Client: What is the target?

Consultant: It is a bacteriophage protein from Xenorhabdus, possibly a single domain of it. The site spans helices and loops in its N-terminal half.

Client: The target sequence is: MINERLIFTETELSEFNDLMINSFLAQKLNLPLSGNARIWFAGEVDVQLKDGTKFDFNDPNIALPLIVKNKINIDHRESIKVGALASLSGFQHISAVDKAPVRAAMKVLLMMDRIEL

The starting design, a 71-residue minibinder, is: MIDVKSMTRLQKFELMIFAYNRLNLIENILEIADEKDSLSESAKETLKKIYKILEKIYKELIKEVKKQKRQ

Predicted complex (target, then binder):
């Protein structure tokens, strides 16, 4: 843990729902979460920031800056039978496929050593 | 103390999310308490002890999930 960053494999990410993706993106970005005491058994997520705003990659205002800043390619070519392929520009082995193009890009961010904000 | 080594991989990830959220919660409570002088020193000390326990658990979880990536 000491001075080490969270880096996930594609296999690990295949098990993540959107809640887990948002939560680990927030951790990896060191975002100031509100930390409110939502009830876990109700399925609620504490991905609300300290200023009260919601961090959700399904919001283009959240996802698009991250995709552009980190130079994530999203490929919709006919050869991609299910969804889209996201990859880190210049490092094609850092890639993920998802039926939701933005989720594929978020998985690439979680596979990277460091995310630029 | 929770034995993180006996947990499944998914359980470890879920606990990491929970721990990070609770660490942020305690930080926010202590920040507000310092601004408003709204908690006793005993209450602050208790929260700081809980924070250290959670931080230790979180760090151990990071270590464990990194070990599982080595194949």
């Amino acid at each position: 843990m000491i001075n080490e960053r969270l880096i996930f494999t594609e296999t690990e990410l295949s098990e993540f729902n959107d809640l887990m993706i948002n939560s680990f993106l927030a951790q990896k970005l060191n975002l100031p979460l509100s930390g409110n005491a939502r009830i876990w058994f109700a399925g609620e997520v504490d991905v609300q920031l300290k200023d009260g705003t919601k961090f959700d990659f399904n919001d283009p205002n959240i996802a698009l800056p991250l995709i552009v800043k980190n130079k994530i390619n999203i490929d919709h070519r006919e050869s991609i039978k299910v969804g889209a392929l996201a990859s880190l520009s210049g490092f094609q082995h850092i890639s993920a496929v998802d039926k939701a193009p933005v989720r594929a890009a978020m998985k690439v961010l979680l596979m990277m050593d460091r995310i630029e904000l | 103390m929770i034995d993180v080594k006996s947990m499944t991989r998914l359980q470890k990830f879920e606990l990491m999310i929970f721990a990070y959220n609770r660490l942020n919660l305690i930080e926010n409570i202590l920040e507000i308490a310092d601004e408003k002088d709204s908690l006793s020193e005993s209450a602050k000390e208790t929260l700081k002890k809980i924070y250290k326990i959670l931080e230790k658990i979180y760090k151990e979880l990071i270590k464990e999930v990194k070990k599982q990536k080595r194949q």

How do they meet?

Consultant: The binder's first helix makes most of the contacts, with help from its second. All the structures and effects here are computed predictions of the interface, not measurements. Substitutions are always in the binder, and each candidate is built on and compared with the best design so far.

Client: Take F13→L/Y20→L. F13 rests on target F8, E12, F16 and F24, while Y20 meets target Q27 and L33 and hydrogen-bonds to the L31 backbone.

Consultant: The pair is predicted to weaken binding greatly, leaving no reliable bound arrangement. Leucine may cover less surface than either ring, and it lacks tyrosine's hydroxyl, but the two effects cannot be separated.

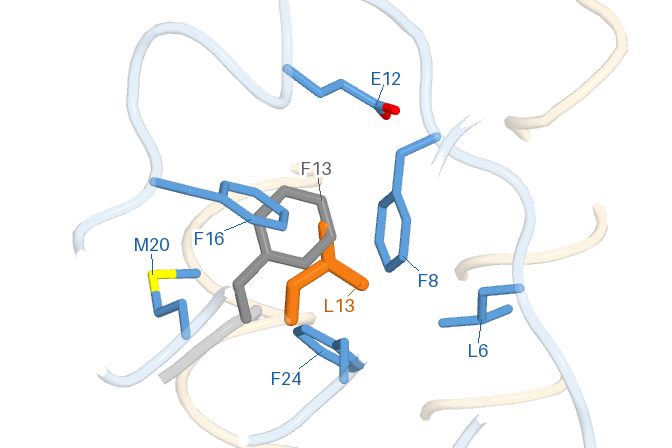
F13→L beside target F8, F16 and F24, with the old side chain gray, the new one orange and target residues blue. The close-ups each come from a single predicted structure, whose polar contacts are dashed; the text follows the consensus of the predictions, so the two can differ.

Client: What about F18→I? That first-helix ring lies against target W40.

Consultant: This is predicted to strengthen binding, so it is kept. Isoleucine only grazes W40, which suggests the ring contact is dispensable, though the contacts don't explain the gain.

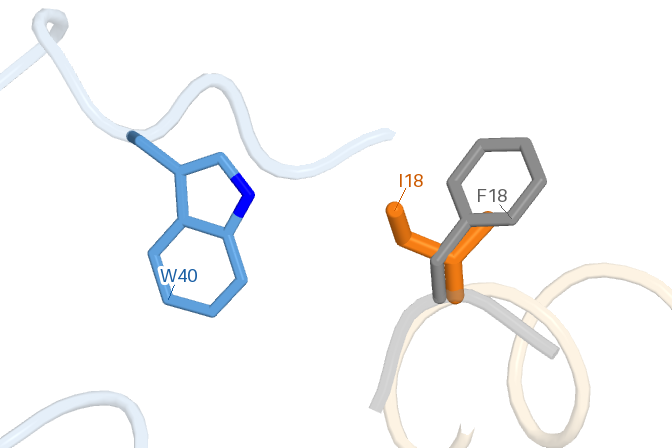
F18→I next to target W40.

Client: And I62→V, in the second helix, where isoleucine now has no consistent target contact?

Consultant: Predicted binding strengthens again, and the substitution carries forward. Valine sits against target E4 and L6. Elsewhere, binder E27 reaches target M1, while binder Y20 loses its backbone hydrogen bond. The shorter side chain may let the helices settle differently.

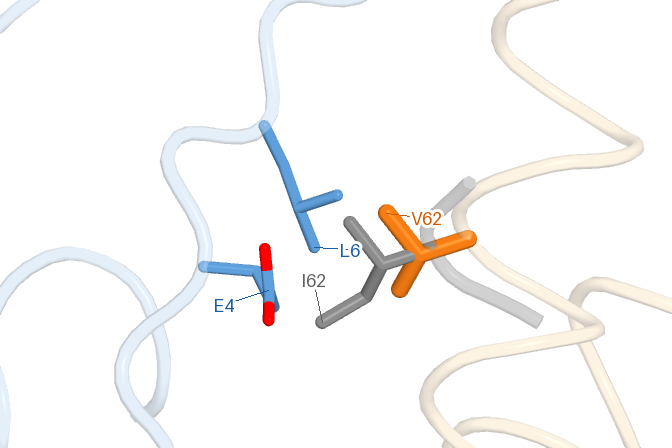
I62→V with target E4 and L6.

Client: Consider L25→Y/K69→R. L25 touches target G35, and K69, near the binder's end, hydrogen-bonds to the target I7 backbone.

Consultant: Together they are predicted to strengthen binding, and both stay. Tyrosine extends to target N36. Arginine keeps the backbone bond, touches target T9 and forms a salt bridge with E12, as its broad, charged tip is suited to do. Binder L23 also gains target I2, while contacts with target L6 fade. Either substitution could be responsible.

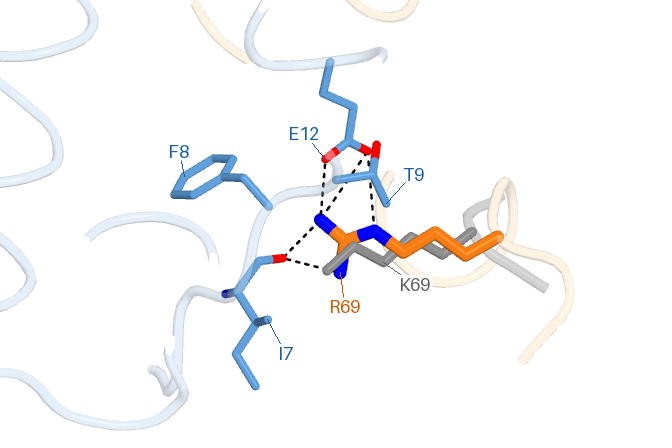
K69→R among target I7, F8, T9 and E12.

Client: How does I17→N/N21→S fare? I17 nestles against target M20, S23 and F24, and N21 against G35.

Consultant: Predicted binding hardly changes, so neither is adopted. Asparagine hydrogen-bonds to target S23 and Q27, and serine bonds to the G35 backbone and touches W40. These polar links may simply offset the lost packing on target M20.

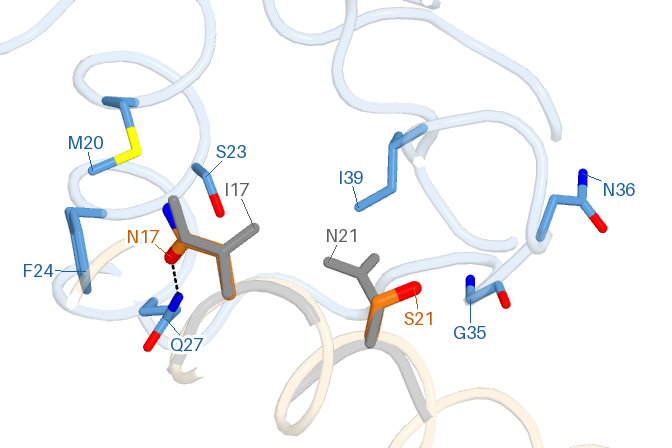
I17→N/N21→S near target M20, S23, F24, Q27 and G35.

Client: What of L23→M/R70→A? L23 contacts target I2, while R70, at the end of the second helix, has no regular partner.

Consultant: The result is predicted to strengthen binding and becomes the best design so far. Methionine still touches I2, and alanine makes no lasting contact. A flexible hydrophobic chain might fit I2 better, but the contacts reveal no clear cause.

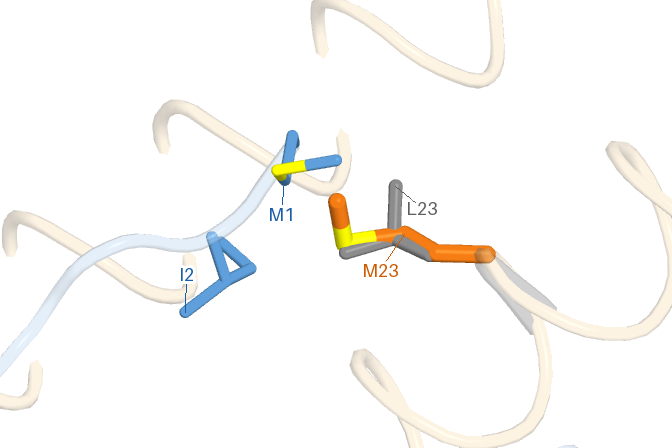
L23→M alongside target M1 and I2.

Client: Take F13→K/Y25→W/V62→T/R69→M. On the target, F13 covers the patch around F8, F16, M20 and F24, Y25 meets G35, V62 meets E4, and R69 holds I7, T9 and E12.

Consultant: This candidate is predicted to weaken binding severely, and no dependable complex emerges. Lysine would bring charge into a greasy patch, and methionine cannot form a salt bridge. Both are plausible costs, though no substitution is isolated.

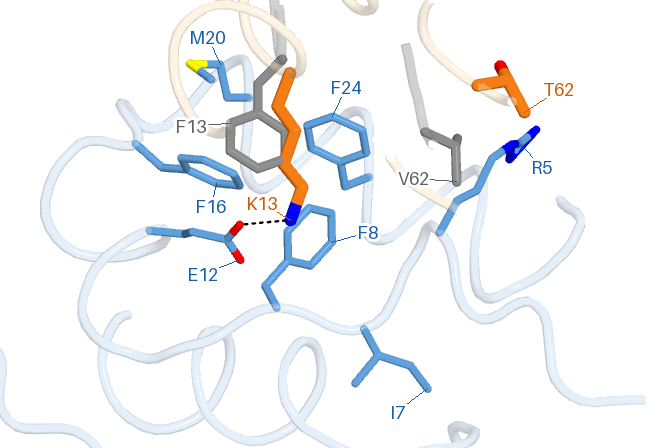
F13→K/V62→T with target I7, F8, F16, M20 and F24.

Client: And R9→T/L54→N? R9 touches target E12 and pairs with E15, whereas L54, in the second helix, has no stable target contact.

Consultant: Binding is predicted to stay about the same, and the pair is set aside. Threonine just brushes E12, and asparagine finds no partner. The E15 salt bridge appears to be worth little.

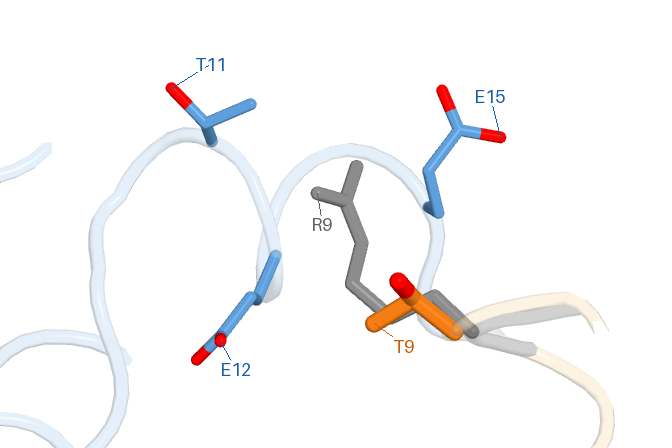
R9→T near target T11, E12 and E15.

Client: What happens with F13→H/Y58→F? F13 sits on its hydrophobic patch, and Y58 lies against target I2 and E4 while hydrogen-bonding to Q27.

Consultant: They are predicted to weaken binding sharply, with no trustworthy placement of the binder. Both positions keep a ring, but histidine is smaller and more polar, and phenylalanine has no hydroxyl for Q27. Either difference could matter.

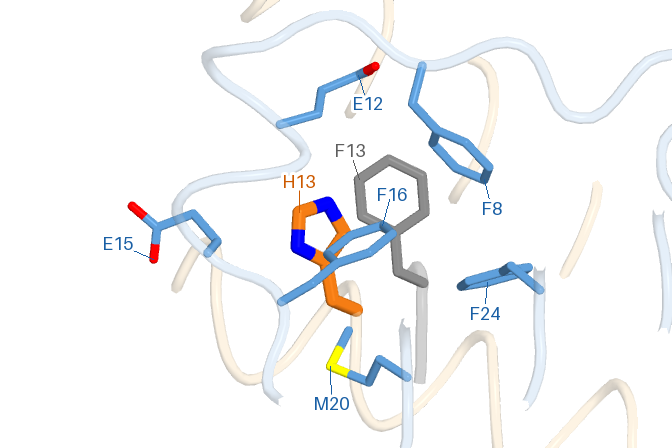
F13→H facing target F8, F16, M20 and F24.

Client: How about K48→R, at a second-helix position with no persistent target contact?

Consultant: Predicted binding is essentially unchanged, so lysine stays. Arginine makes no lasting contact either, and preserving a positive charge away from the interface probably gives the target little to sense.

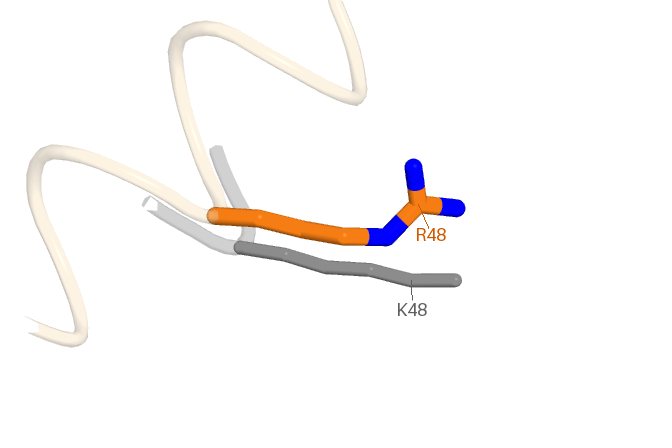
K48→R, with no target residue close enough to be drawn.

Client: Consider I17→H/Y25→F. I17 touches target M20, S23, F24 and W40, and Y25 rests on G35.

Consultant: Here the substitutions are predicted to weaken binding substantially. Histidine hydrogen-bonds to target S23 and touches L19 and M20, but leaves F24 and W40. Phenylalanine keeps G35. Since the earlier asparagine retained F24 and was tolerated, ring shape may matter more than polarity at 17, although the lost hydroxyl at 25 could contribute.

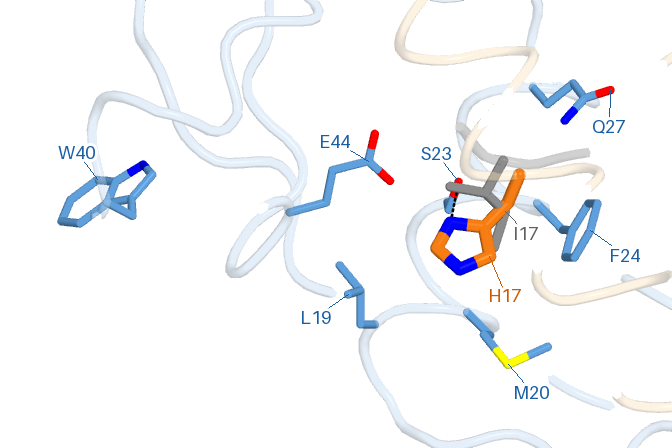
I17→H among target L19, M20, S23, F24 and W40.

Client: What about N21→Y? The asparagine only skims target L33, G35 and W40.

Consultant: It is predicted to weaken binding. Tyrosine does pack against L33 and W40 and hydrogen-bond to target S23, so added contacts need not help. With the smaller serine tolerated earlier, a large ring may crowd this spot.

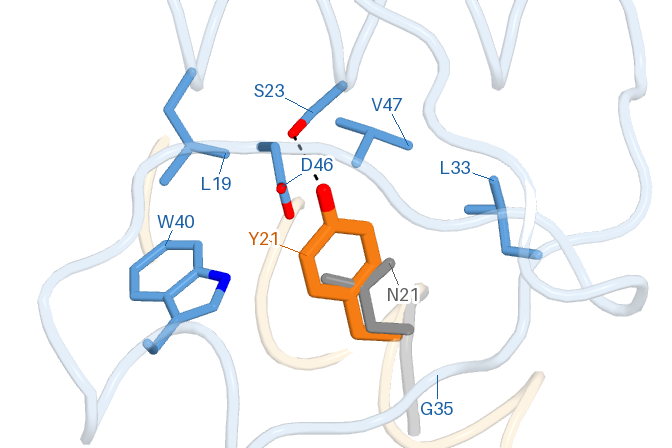
N21→Y with target S23, L33, G35 and W40.

Client: And E55→S, where the second-helix glutamate lightly touches target M1 and I2?

Consultant: No real shift in binding is predicted, and glutamate remains. Serine has only a faint contact with I2, so this edge position seems to need neither length nor charge.

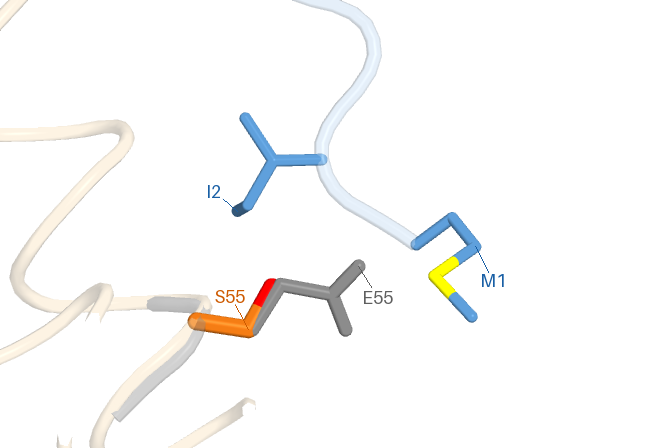
E55→S beside target M1 and I2.

Client: Take F13→R/Y58→R. These rings meet the target's F8, F16, M20 and F24 patch and its I2, E4 and Q27, respectively.

Consultant: The pair is predicted to weaken binding drastically, and the model gives no credible complex. Acidic target residues lie near both positions, but burying charge probably costs more than they can repay. Every replacement of F13 has fared similarly, though always alongside other substitutions.

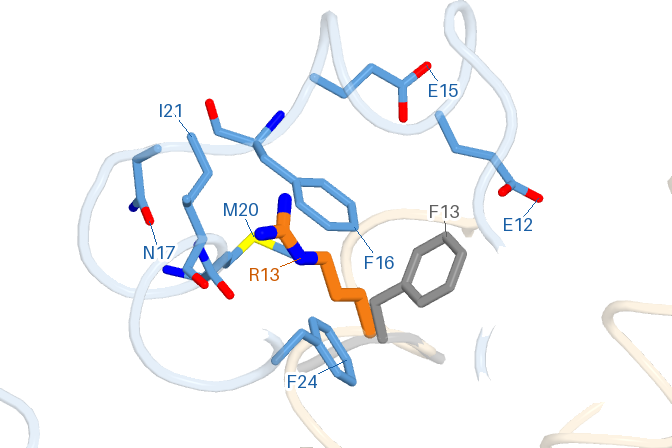
F13→R laid onto the earlier design's pose, near target E12, F16, M20 and F24.

Client: What does M16→L do? This first-helix methionine leans on target F24.

Consultant: Conservative as it looks, it is predicted to weaken binding a great deal. Leucine keeps F24 and adds target L6, while binder R9 switches from target E15 to E12 and binder Y51 loses a hydrogen bond to the target M1 backbone. Its branched shape may nudge the binder out of position, but the contacts don't account for so large a drop.

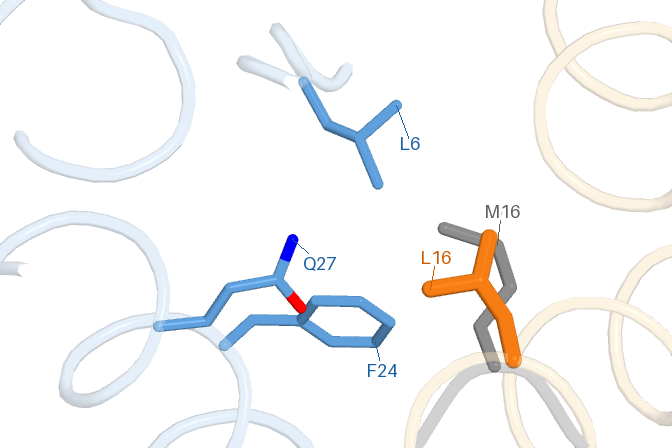
M16→L with target L6, F24 and Q27.

Client: How about V65→Y? The second-helix valine makes only glancing contact with target E12.

Consultant: That is predicted to weaken binding heavily, leaving the binder without a convincing bound position. There is probably too little room for tyrosine, so a light contact need not mean free space.

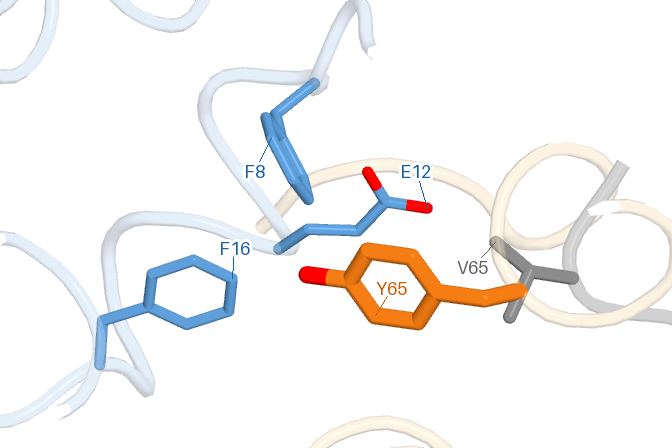
V65→Y laid onto the earlier design's pose, near target F8, E12 and F16.

Client: Consider N21→S/R69→Y. N21 skims target L33, G35 and W40, while R69 bonds to the I7 backbone, touches T9 and pairs with E12.

Consultant: Predicted binding weakens markedly. Serine just grazes G35. Tyrosine touches T9 and hydrogen-bonds to E12, but both the salt bridge and the I7 bond disappear. Because N21→S appeared in a neutral candidate, losing arginine is the likelier cause.

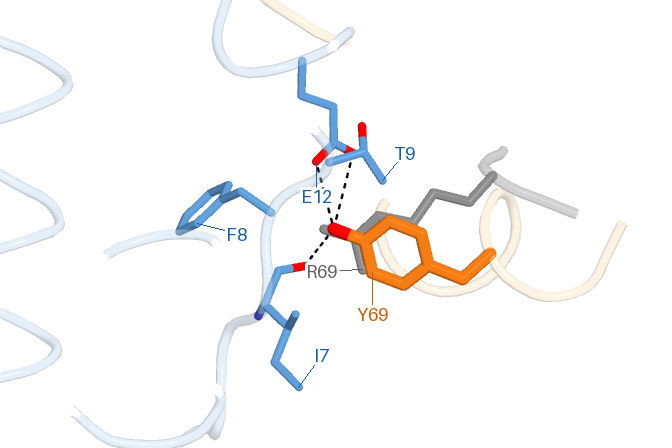
R69→Y beside target I7, F8, T9 and E12.

Client: And R9→T/N24→Y/E27→S/L61→A? R9 engages target E12 and E15, N24 touches L33, and neither E27 nor L61 currently has a firm target contact.

Consultant: This set is predicted to strengthen binding and is kept. Tyrosine spreads over target M1, P32 and L33 and hydrogen-bonds to the L31 backbone. Binder Y20 and M23 also gain M1, which serine brushes, while threonine and alanine make no sustained contact. Fuller coverage of these loops is a plausible reason, though no single substitution can take the credit.

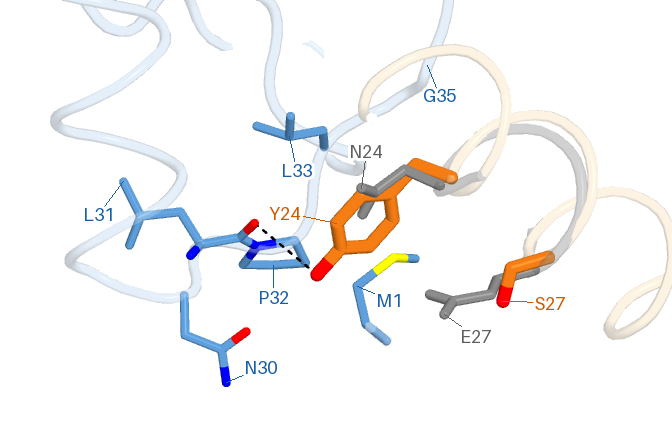
N24→Y/E27→S with target M1, L31, P32 and L33.

Client: Which design is best overall?

Consultant: That last candidate, which is predicted to bind far more strongly than the start, with a confidently modelled interface. It carries R9→T/F18→I/L23→M/N24→Y/L25→Y/E27→S/L61→A/I62→V/K69→R/R70→A.

Its sequence is: MIDVKSMTTLQKFELMIIAYNRMYYISNILEIADEKDSLSESAKETLKKIYKILEKIYKEAVKEVKKQRAQ

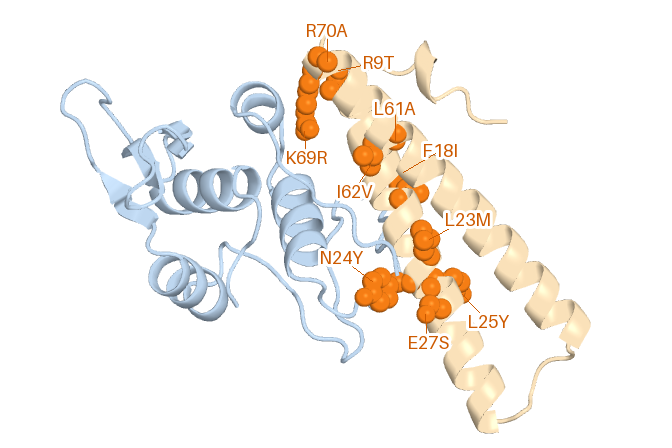
The final complex, with the target pale blue, the binder pale orange and side chains that differ from the start as orange spheres.

Client: So what does this target want from a binder?

Consultant: The predictions favor a hydrophobic core of binder L10, F13, M16 and I17 over the target patch of F8, F16, M20 and F24, with phenylalanine at 13 and unbranched methionine at 16. Binder Y20, M23 and Y24 cover the target's N-terminus and the loop around L33, while Y58 supplies a ring and a hydroxyl for target Q27.

At the edges, the favored design has arginine at 69 for target I7 and E12, tyrosine at 25, valine at 62 and isoleucine at 18. Binder N28 and E31, never varied, hold the target's loop backbone and K50. Positions 9, 48, 54 and 55 look tolerant.

The predictions argue against leucine at 16 and bulky rings at 21 or 65. Less directly, because the substitutions came in groups, they also disfavor histidine at 17, losing the positive charge at 69, and replacing F13, Y20 or Y58.